Researcher: Which surface does this minibinder cover on the bacterial tetratricopeptide TPR_2 repeat protein?

Target: MKSNALDCCDSRSPEPPSKAATPNCWYQLTFGFQTGHESLSTEQLRTCIKEKADQADYRCAIALLDQLILRDPESAIDYNNRGLMYFKQGDYDQAINDFDQAIALNPYLDKAYNNRANCQAELGYLLSALGDYETALDLNPYNQRAWINKGMTLRELGKYDLALETFDFALILQNTLQGRIYGERGYTYYLRGDWNCAIADYYRALSALPEGDRHRYKIQEWLSDLLNSTSV

Starting binder: RELEDLPDDSDSDSLSDEDKKKQKLLVKLYIKFYPDFKKFDPPYVDQFIDAARNGGDPDPNVPPEFVKLFRKFLKEYRKILNQ

A model of the two together, with the target as the first chain:
């Protein structure tokens, strides 16, 4: 299968930018593999990768990450980042391979364990996912994403008491994802039958999440369903 | 699921090894005390969560056994923070 540079950048600019003035993702994608010239620093490449990822252009982000890995095949973070791009494409096998490589290169990279667990959870391997979330939390107890993902996985296993405990710890440790955590704790209370606690947490979540946040719409749906089911 | 941010701008988490050790001790302390706090109704558990995040005294209307437990927790919490 041919790599299509047009899928990764706009070809309406036929002239490459000046080498001295314009390091950018388009130039690196077009010329980064030619004749041993590399125009972008490692830091600049990582900036380009973030830009492509923010645009949901995972194919281009992966191509730039391939160039980073060629420069330094022992960079655990670059394998972890490529695995995340594969994950966002739904390429879970390739994602796991990259997370395995990131972990082999740095067994203390808590982010890689959390990311591999997410792949395993998407594939339905919930107990394996719990093992990796727990490793991420042993390495970094302030990995708030790993706390949330563990709580969601425990809820999917029907272990509501443990899920609620896990979400309580997520709330204690940091408040950057507070609205998200209240929504998930509220849904867990709902599934356990504690509907007043669920309603309270849904309102806390909606108060904390900005308008247009994608998690907000799910919580509104959960709240509406619960309120309708309790009306006479 | 919550994914890590990608590609992360700077991982500006430059916590010292001592700060990371303090964090692990705080997590162990929360795990130690949570089962006893869980015995109270959910609004009192939420007061424990709020106090752990922000510090401060519990609502004066809480049961005396909650206050006793909370002071025991705060004593150990302050020892960890003052290391």

Modeller: A broad, mostly helical one. The binder's N-terminal loop lies among asparagines and charged residues, while two helices cover a hydrophobic patch with charged edges. Every structure and outcome here is a model's prediction, not a measurement. Each round edits the parent sequence, the best design so far.

Researcher: What does F48N do?

Modeller: It ranks far worse. Phe48 only grazes target Ile172, yet the variant cannot be placed reliably. That contact explains little; perhaps the ring supports the binder's own fold.

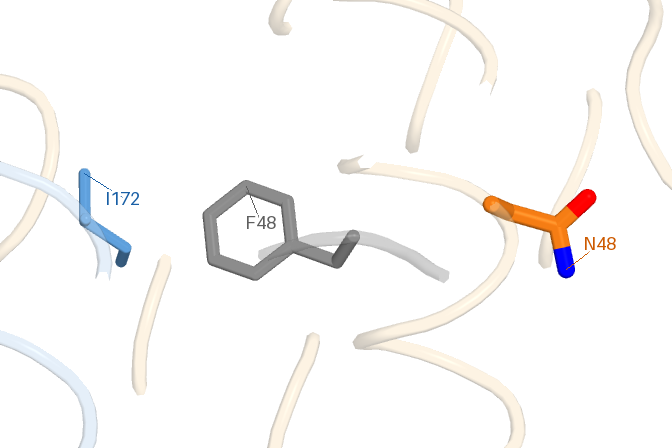
F48N overlaid on the parent pose beside target Ile172, with the old side chain gray, the new orange and the target blue. In every panel, a dashed line is a polar contact in that particular model; the text counts only contacts that most of the models share.

Researcher: And P42R, in helix 2?

Modeller: It is predicted to boost binding and is kept. Proline rested against target Cys197; arginine forms a salt bridge with target Asp168 and a hydrogen bond with Tyr189, apparently outweighing repulsion from nearby Arg185.

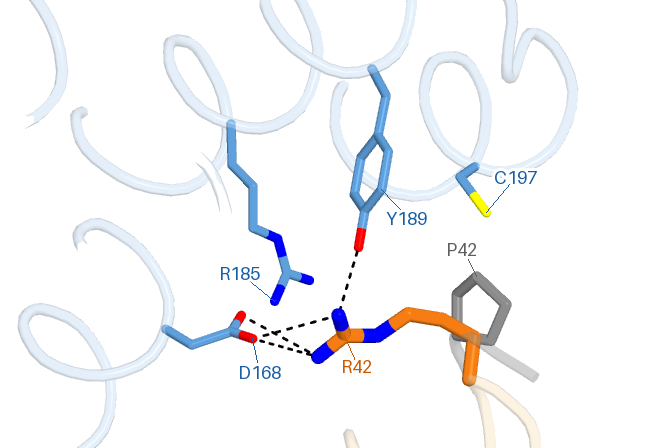
P42R among target Asp168, Arg185, Tyr189 and Cys197.

Researcher: R1D/E4Q/V27A?

Modeller: That comes out behind in the prediction. The pose shifts and loop positions 1 and 4 disengage, losing a salt bridge to target Glu156 and hydrogen bonds to Asn114 and Asn143. Ala27 still meets target Pro141.

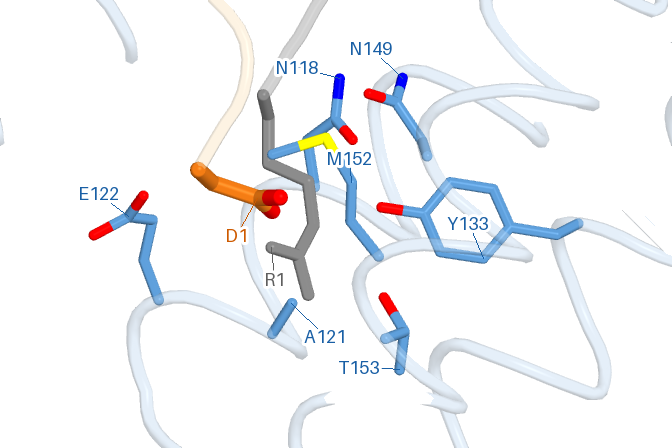
R1D with target Asn118, Tyr133, Asn149 and Thr153.

Researcher: What about E2Q/Q23N/I31W?

Modeller: It ranks worse. In a shifted pose, Asn23 reaches target Gln174, but position 2 loses its salt bridge to target Arg180, and position 31 leaves target Phe169.

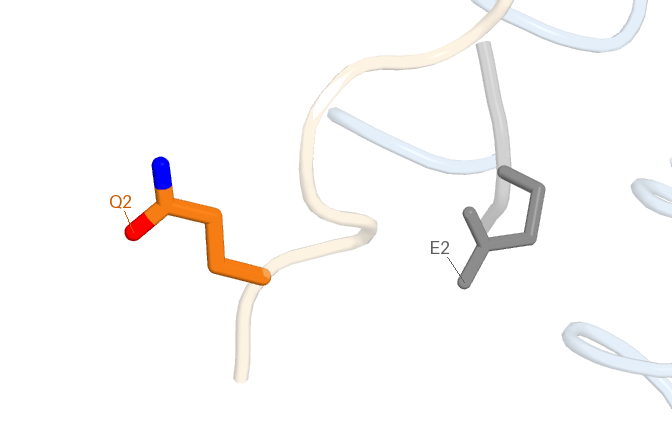
E2Q, with the parent overlaid on the new pose and no target residue nearby.

Researcher: E2N/D8G/R53M?

Modeller: Together they are expected to reduce affinity sharply, and no dependable pose emerges. The replaced side chains formed salt bridges with target Arg180 and Lys111 and a hydrogen bond with Gln178; any of these losses could contribute.

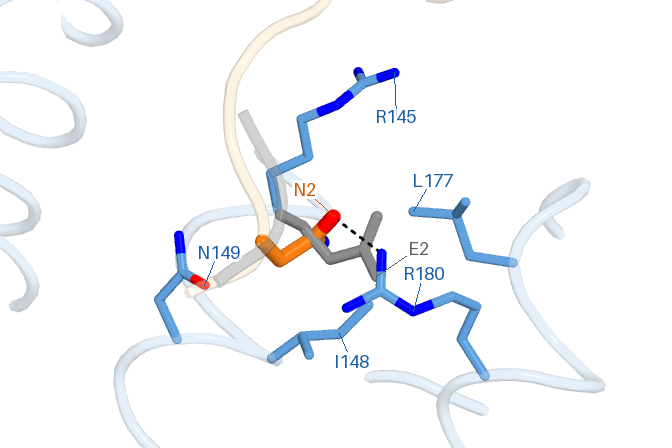
E2N near target Arg145, Ile148, Asn149 and Arg180.

Researcher: I31V/D46E/N54S?

Modeller: It ranks about level, so the parent sequence stays. Val31 still touches target Phe169, Glu46 keeps the salt bridge to target Arg185 though not Arg204, and position 54 remains without a steady partner.

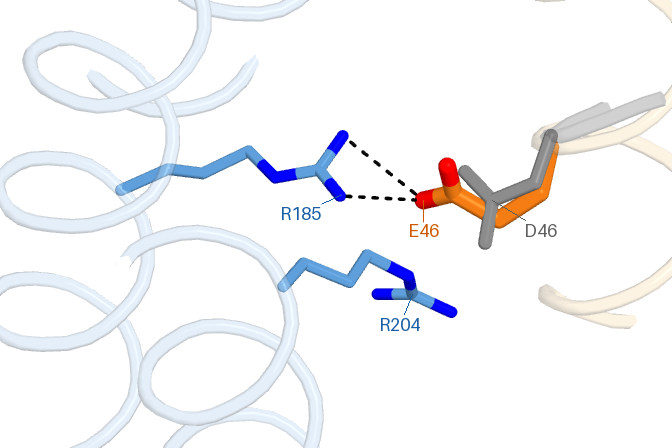
D46E beside target Arg185 and Arg204.

Researcher: How does Q23L/D46N/R53E fare?

Modeller: It falls far behind in the prediction, with no trustworthy pose. Position 46 loses the charge that paired with target Arg185 and Arg204, position 53 reverses charge beside target Gln178, and position 23 changes against target Tyr142. Their effects cannot be separated.

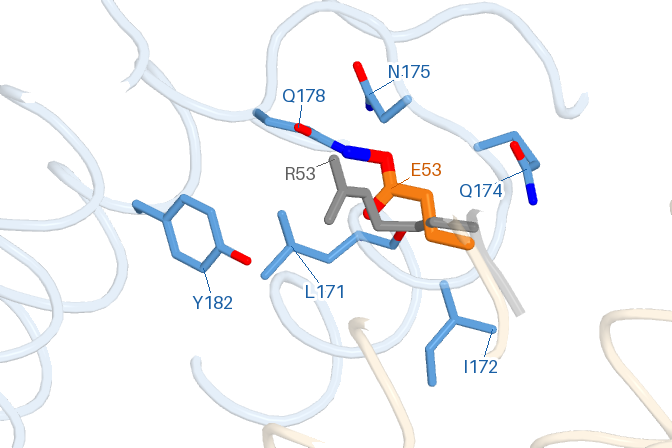
R53E near target Leu171, Ile172 and Gln178.

Researcher: And R1D alone?

Modeller: It is predicted to diminish binding. Arg1 paired with target Glu156 and hydrogen-bonded to Tyr133 and Thr153. Aspartate holds none of them, plausibly because it is short and shares Glu156's charge.

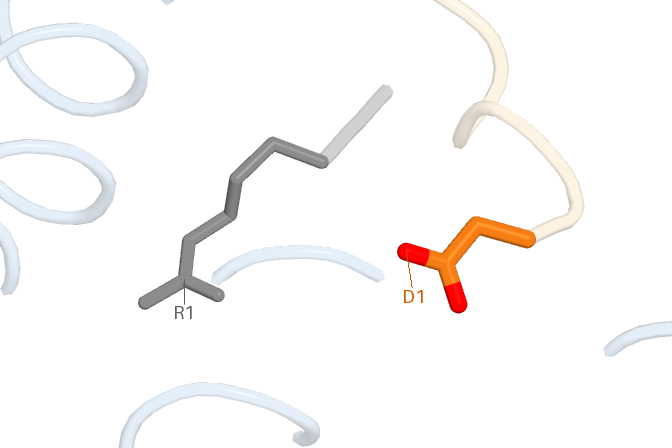
R1D, with the parent overlaid on the new pose and no target residue nearby.

Researcher: E4L/D5G/L6I?

Modeller: This ranks worse. Leu4 trades side-chain hydrogen bonds for backbone ones, Gly5 gives up the salt bridge to target Arg145, and Ile6 leaves target Leu84 and Met85. Removing two acids probably suits this basic stretch poorly.

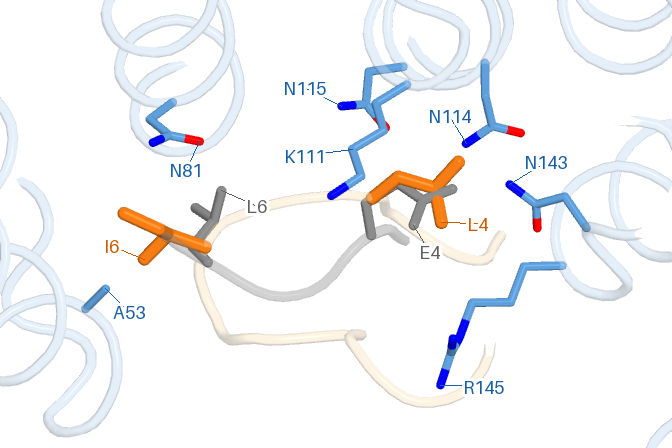
E4L and L6I with target Asn81, Lys111, Asn114 and Arg145.

Researcher: Q23N/R42Q/R53H?

Modeller: These are expected to reduce affinity. Gln42 still bonds to target Tyr189 but, being neutral, loses the Asp168 salt bridge. His53 drops the hydrogen bond to target Gln178, while Asn23 stays against target Tyr142.

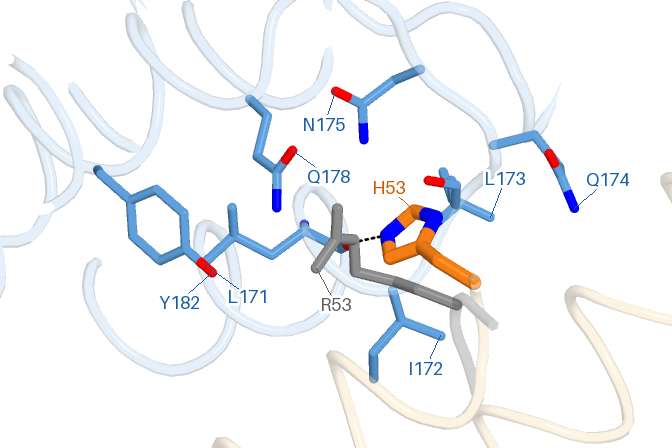
R53H beside target Leu171, Gln174 and Gln178.

Researcher: What happens with L3W/L6P/D46E?

Modeller: It comes out ahead in the prediction and becomes the parent sequence. Trp3 keeps leucine's contacts with target Phe87, Lys88 and Asn118, offering a broader surface. Pro6 largely withdraws, while binder Pro7 settles against target Ala53 and Met85. Glu46 retains target Arg185. No single edit can take the credit.

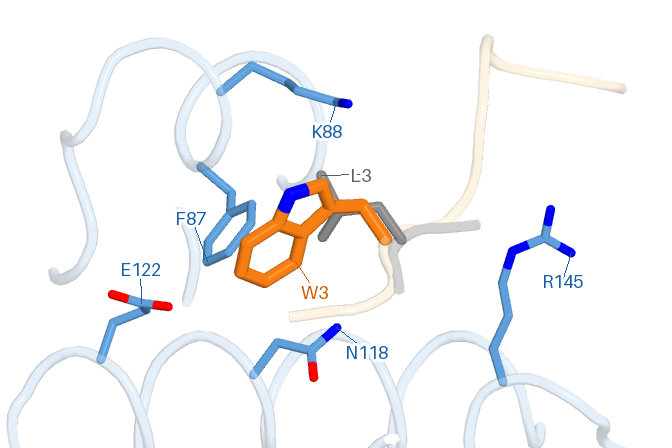
L3W among target Phe87, Lys88, Asn118 and Arg145.

Researcher: E2Q/Q23N/V67L?

Modeller: Predicted binding is essentially unchanged, and the edits are dropped. Gln2 leaves target Arg180 for hydrogen bonds with Tyr92 and the Phe87 backbone, perhaps an even exchange. Asn23 keeps target Tyr142, and position 67 makes no lasting contact.

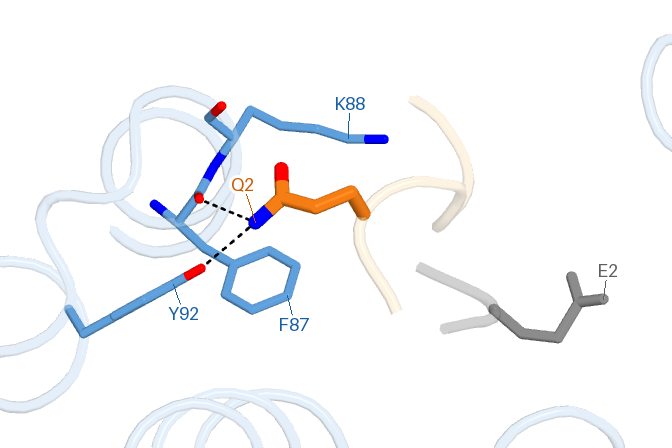
E2Q near target Phe87, Lys88 and Tyr92, with the parent overlaid on the new pose.

Researcher: R1D/E2Q/V27A?

Modeller: That ranks worse. The pose moves, the loop's salt bridges to target Glu156 and Arg180 vanish, and the smaller Ala27 keeps target Pro141 but loses Leu173.

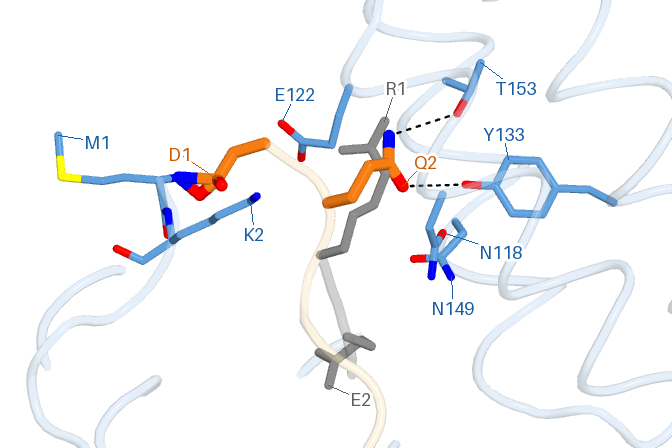
R1D and E2Q near target Asn118, Glu122 and Tyr133, with the parent overlaid on the new pose.

Researcher: And E2Q/I31W/P35Q?

Modeller: It is predicted to boost binding greatly, and all three are carried forward. Gln2 gives up target Asn118, Ile148, Asn149 and Arg180, and binder Trp3 moves in from target Phe87. Trp31 keeps target Phe169; position 35 has no steady contact. A large ring may fill that site better than glutamate, but context matters: E2Q and I31W both appeared in a losing round before Trp3 was present, and E2Q brought no gain in other combinations afterwards.

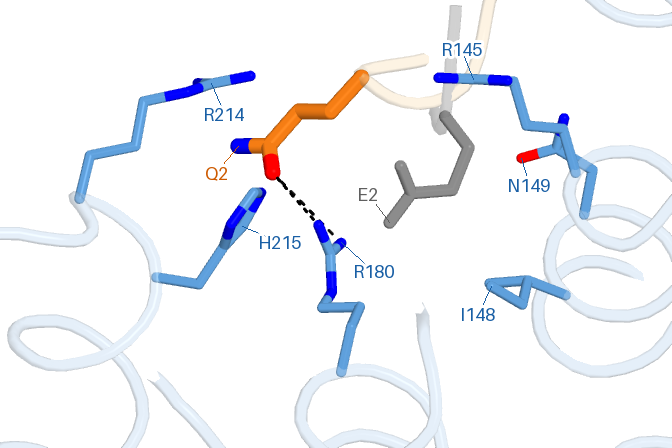
E2Q with target Ile148, Arg180, Arg214 and His215.

Researcher: D8S/D9N/R53W?

Modeller: It comes out behind in the prediction. Ser8 loses the salt bridge to target Lys111, while Asn9 stays by target Arg46. Trp53 lies against target Leu173 and Gln174 but lacks arginine's hydrogen bonds to Tyr182 and the Leu171 backbone.

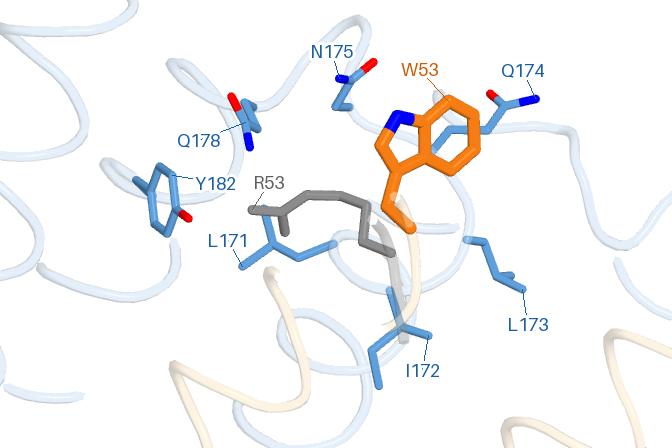
R53W among target Leu171, Leu173, Gln174 and Tyr182.

Researcher: R1D/E4Q/A52T?

Modeller: It ranks about the same, so the parent sequence stands. Salt bridges to target Glu156 and Lys88 go, and Asp1 sits near the like-charged target Glu122. However, binder Gln2 gains target Asn118 and Tyr133, and Thr52 swaps target Gln174 for Ile172, which may compensate.

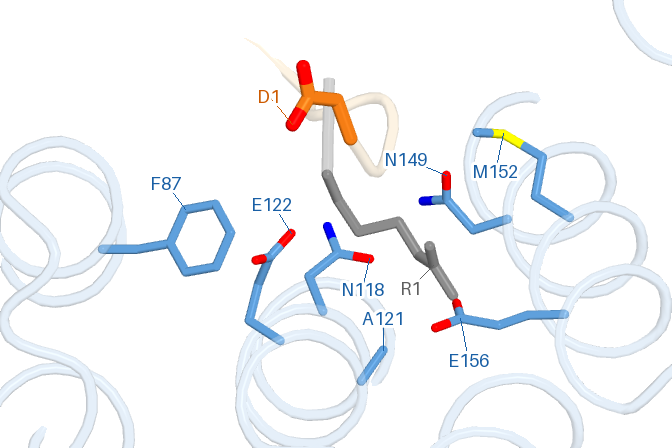
R1D near target Asn118, Glu122 and Glu156.

Researcher: What about E4W/Y34N/D50W?

Modeller: It is expected to reduce affinity severely, leaving no credible pose. Glu4 had paired with target Lys88, and Tyr34 had touched target Ile172 and hydrogen-bonded to Asp168. Asp50 only brushed target Tyr182. Lost contacts or added bulk could be responsible.

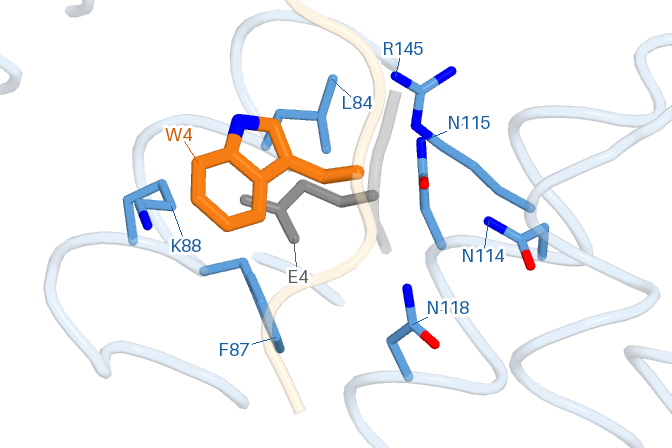
E4W with target Leu84, Phe87, Lys88 and Arg145.

Researcher: And E46P?

Modeller: It ranks far worse, and the binder's placement becomes uncertain. Proline removes the salt bridge to target Arg185 and, lacking a backbone amide hydrogen, probably disturbs helix 2.

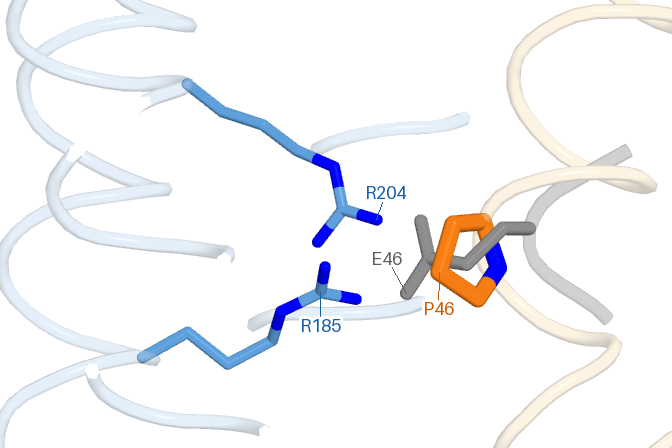
E46P beside target Arg185 and Arg204.

Researcher: Which design leads overall?

Modeller: The one carrying E2Q/L3W/L6P/I31W/P35Q/P42R/D46E. It ranks far better than the start, with a confidently predicted interface.

Final binder: RQWEDPPDDSDSDSLSDEDKKKQKLLVKLYWKFYQDFKKFDRPYVEQFIDAARNGGDPDPNVPPEFVKLFRKFLKEYRKILNQ

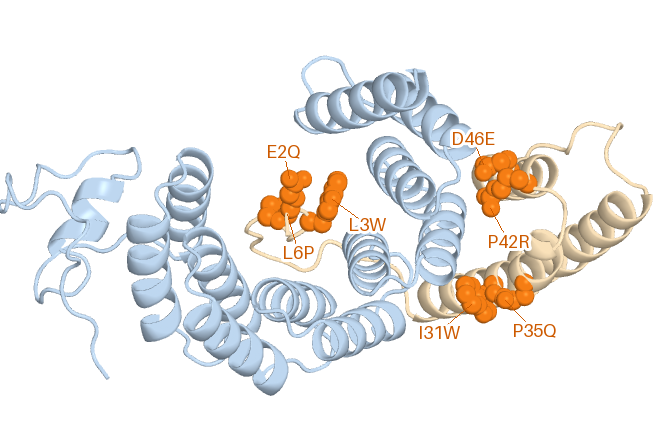
The final complex, target pale blue and binder pale orange, with side chains changed from the start as orange spheres.

Researcher: What does this target want from a binder?

Modeller: In the loop, the predictions favor a large aromatic at position 3, against target Ile148, Met152 and Arg180, and acids at 4, 5 and 8, facing target Lys88, Arg145 and Lys111. Arginine at 1 suits target Glu156, although one combination tolerates its loss.

In the helices, the favored design covers target Pro141, Phe169 and Ile172 with hydrophobic or aromatic side chains at 27, 30, 31, 34 and 49. Around these sit arginine at 42 for target Asp168, either acid at 46 for target Arg185, and a hydrogen-bonding arginine at 53, whose replacements all rank lower, though always alongside other edits.

The predictions disfavor asparagine in place of Phe48, proline at 46, and, in most combinations, removing charges that pair with the target.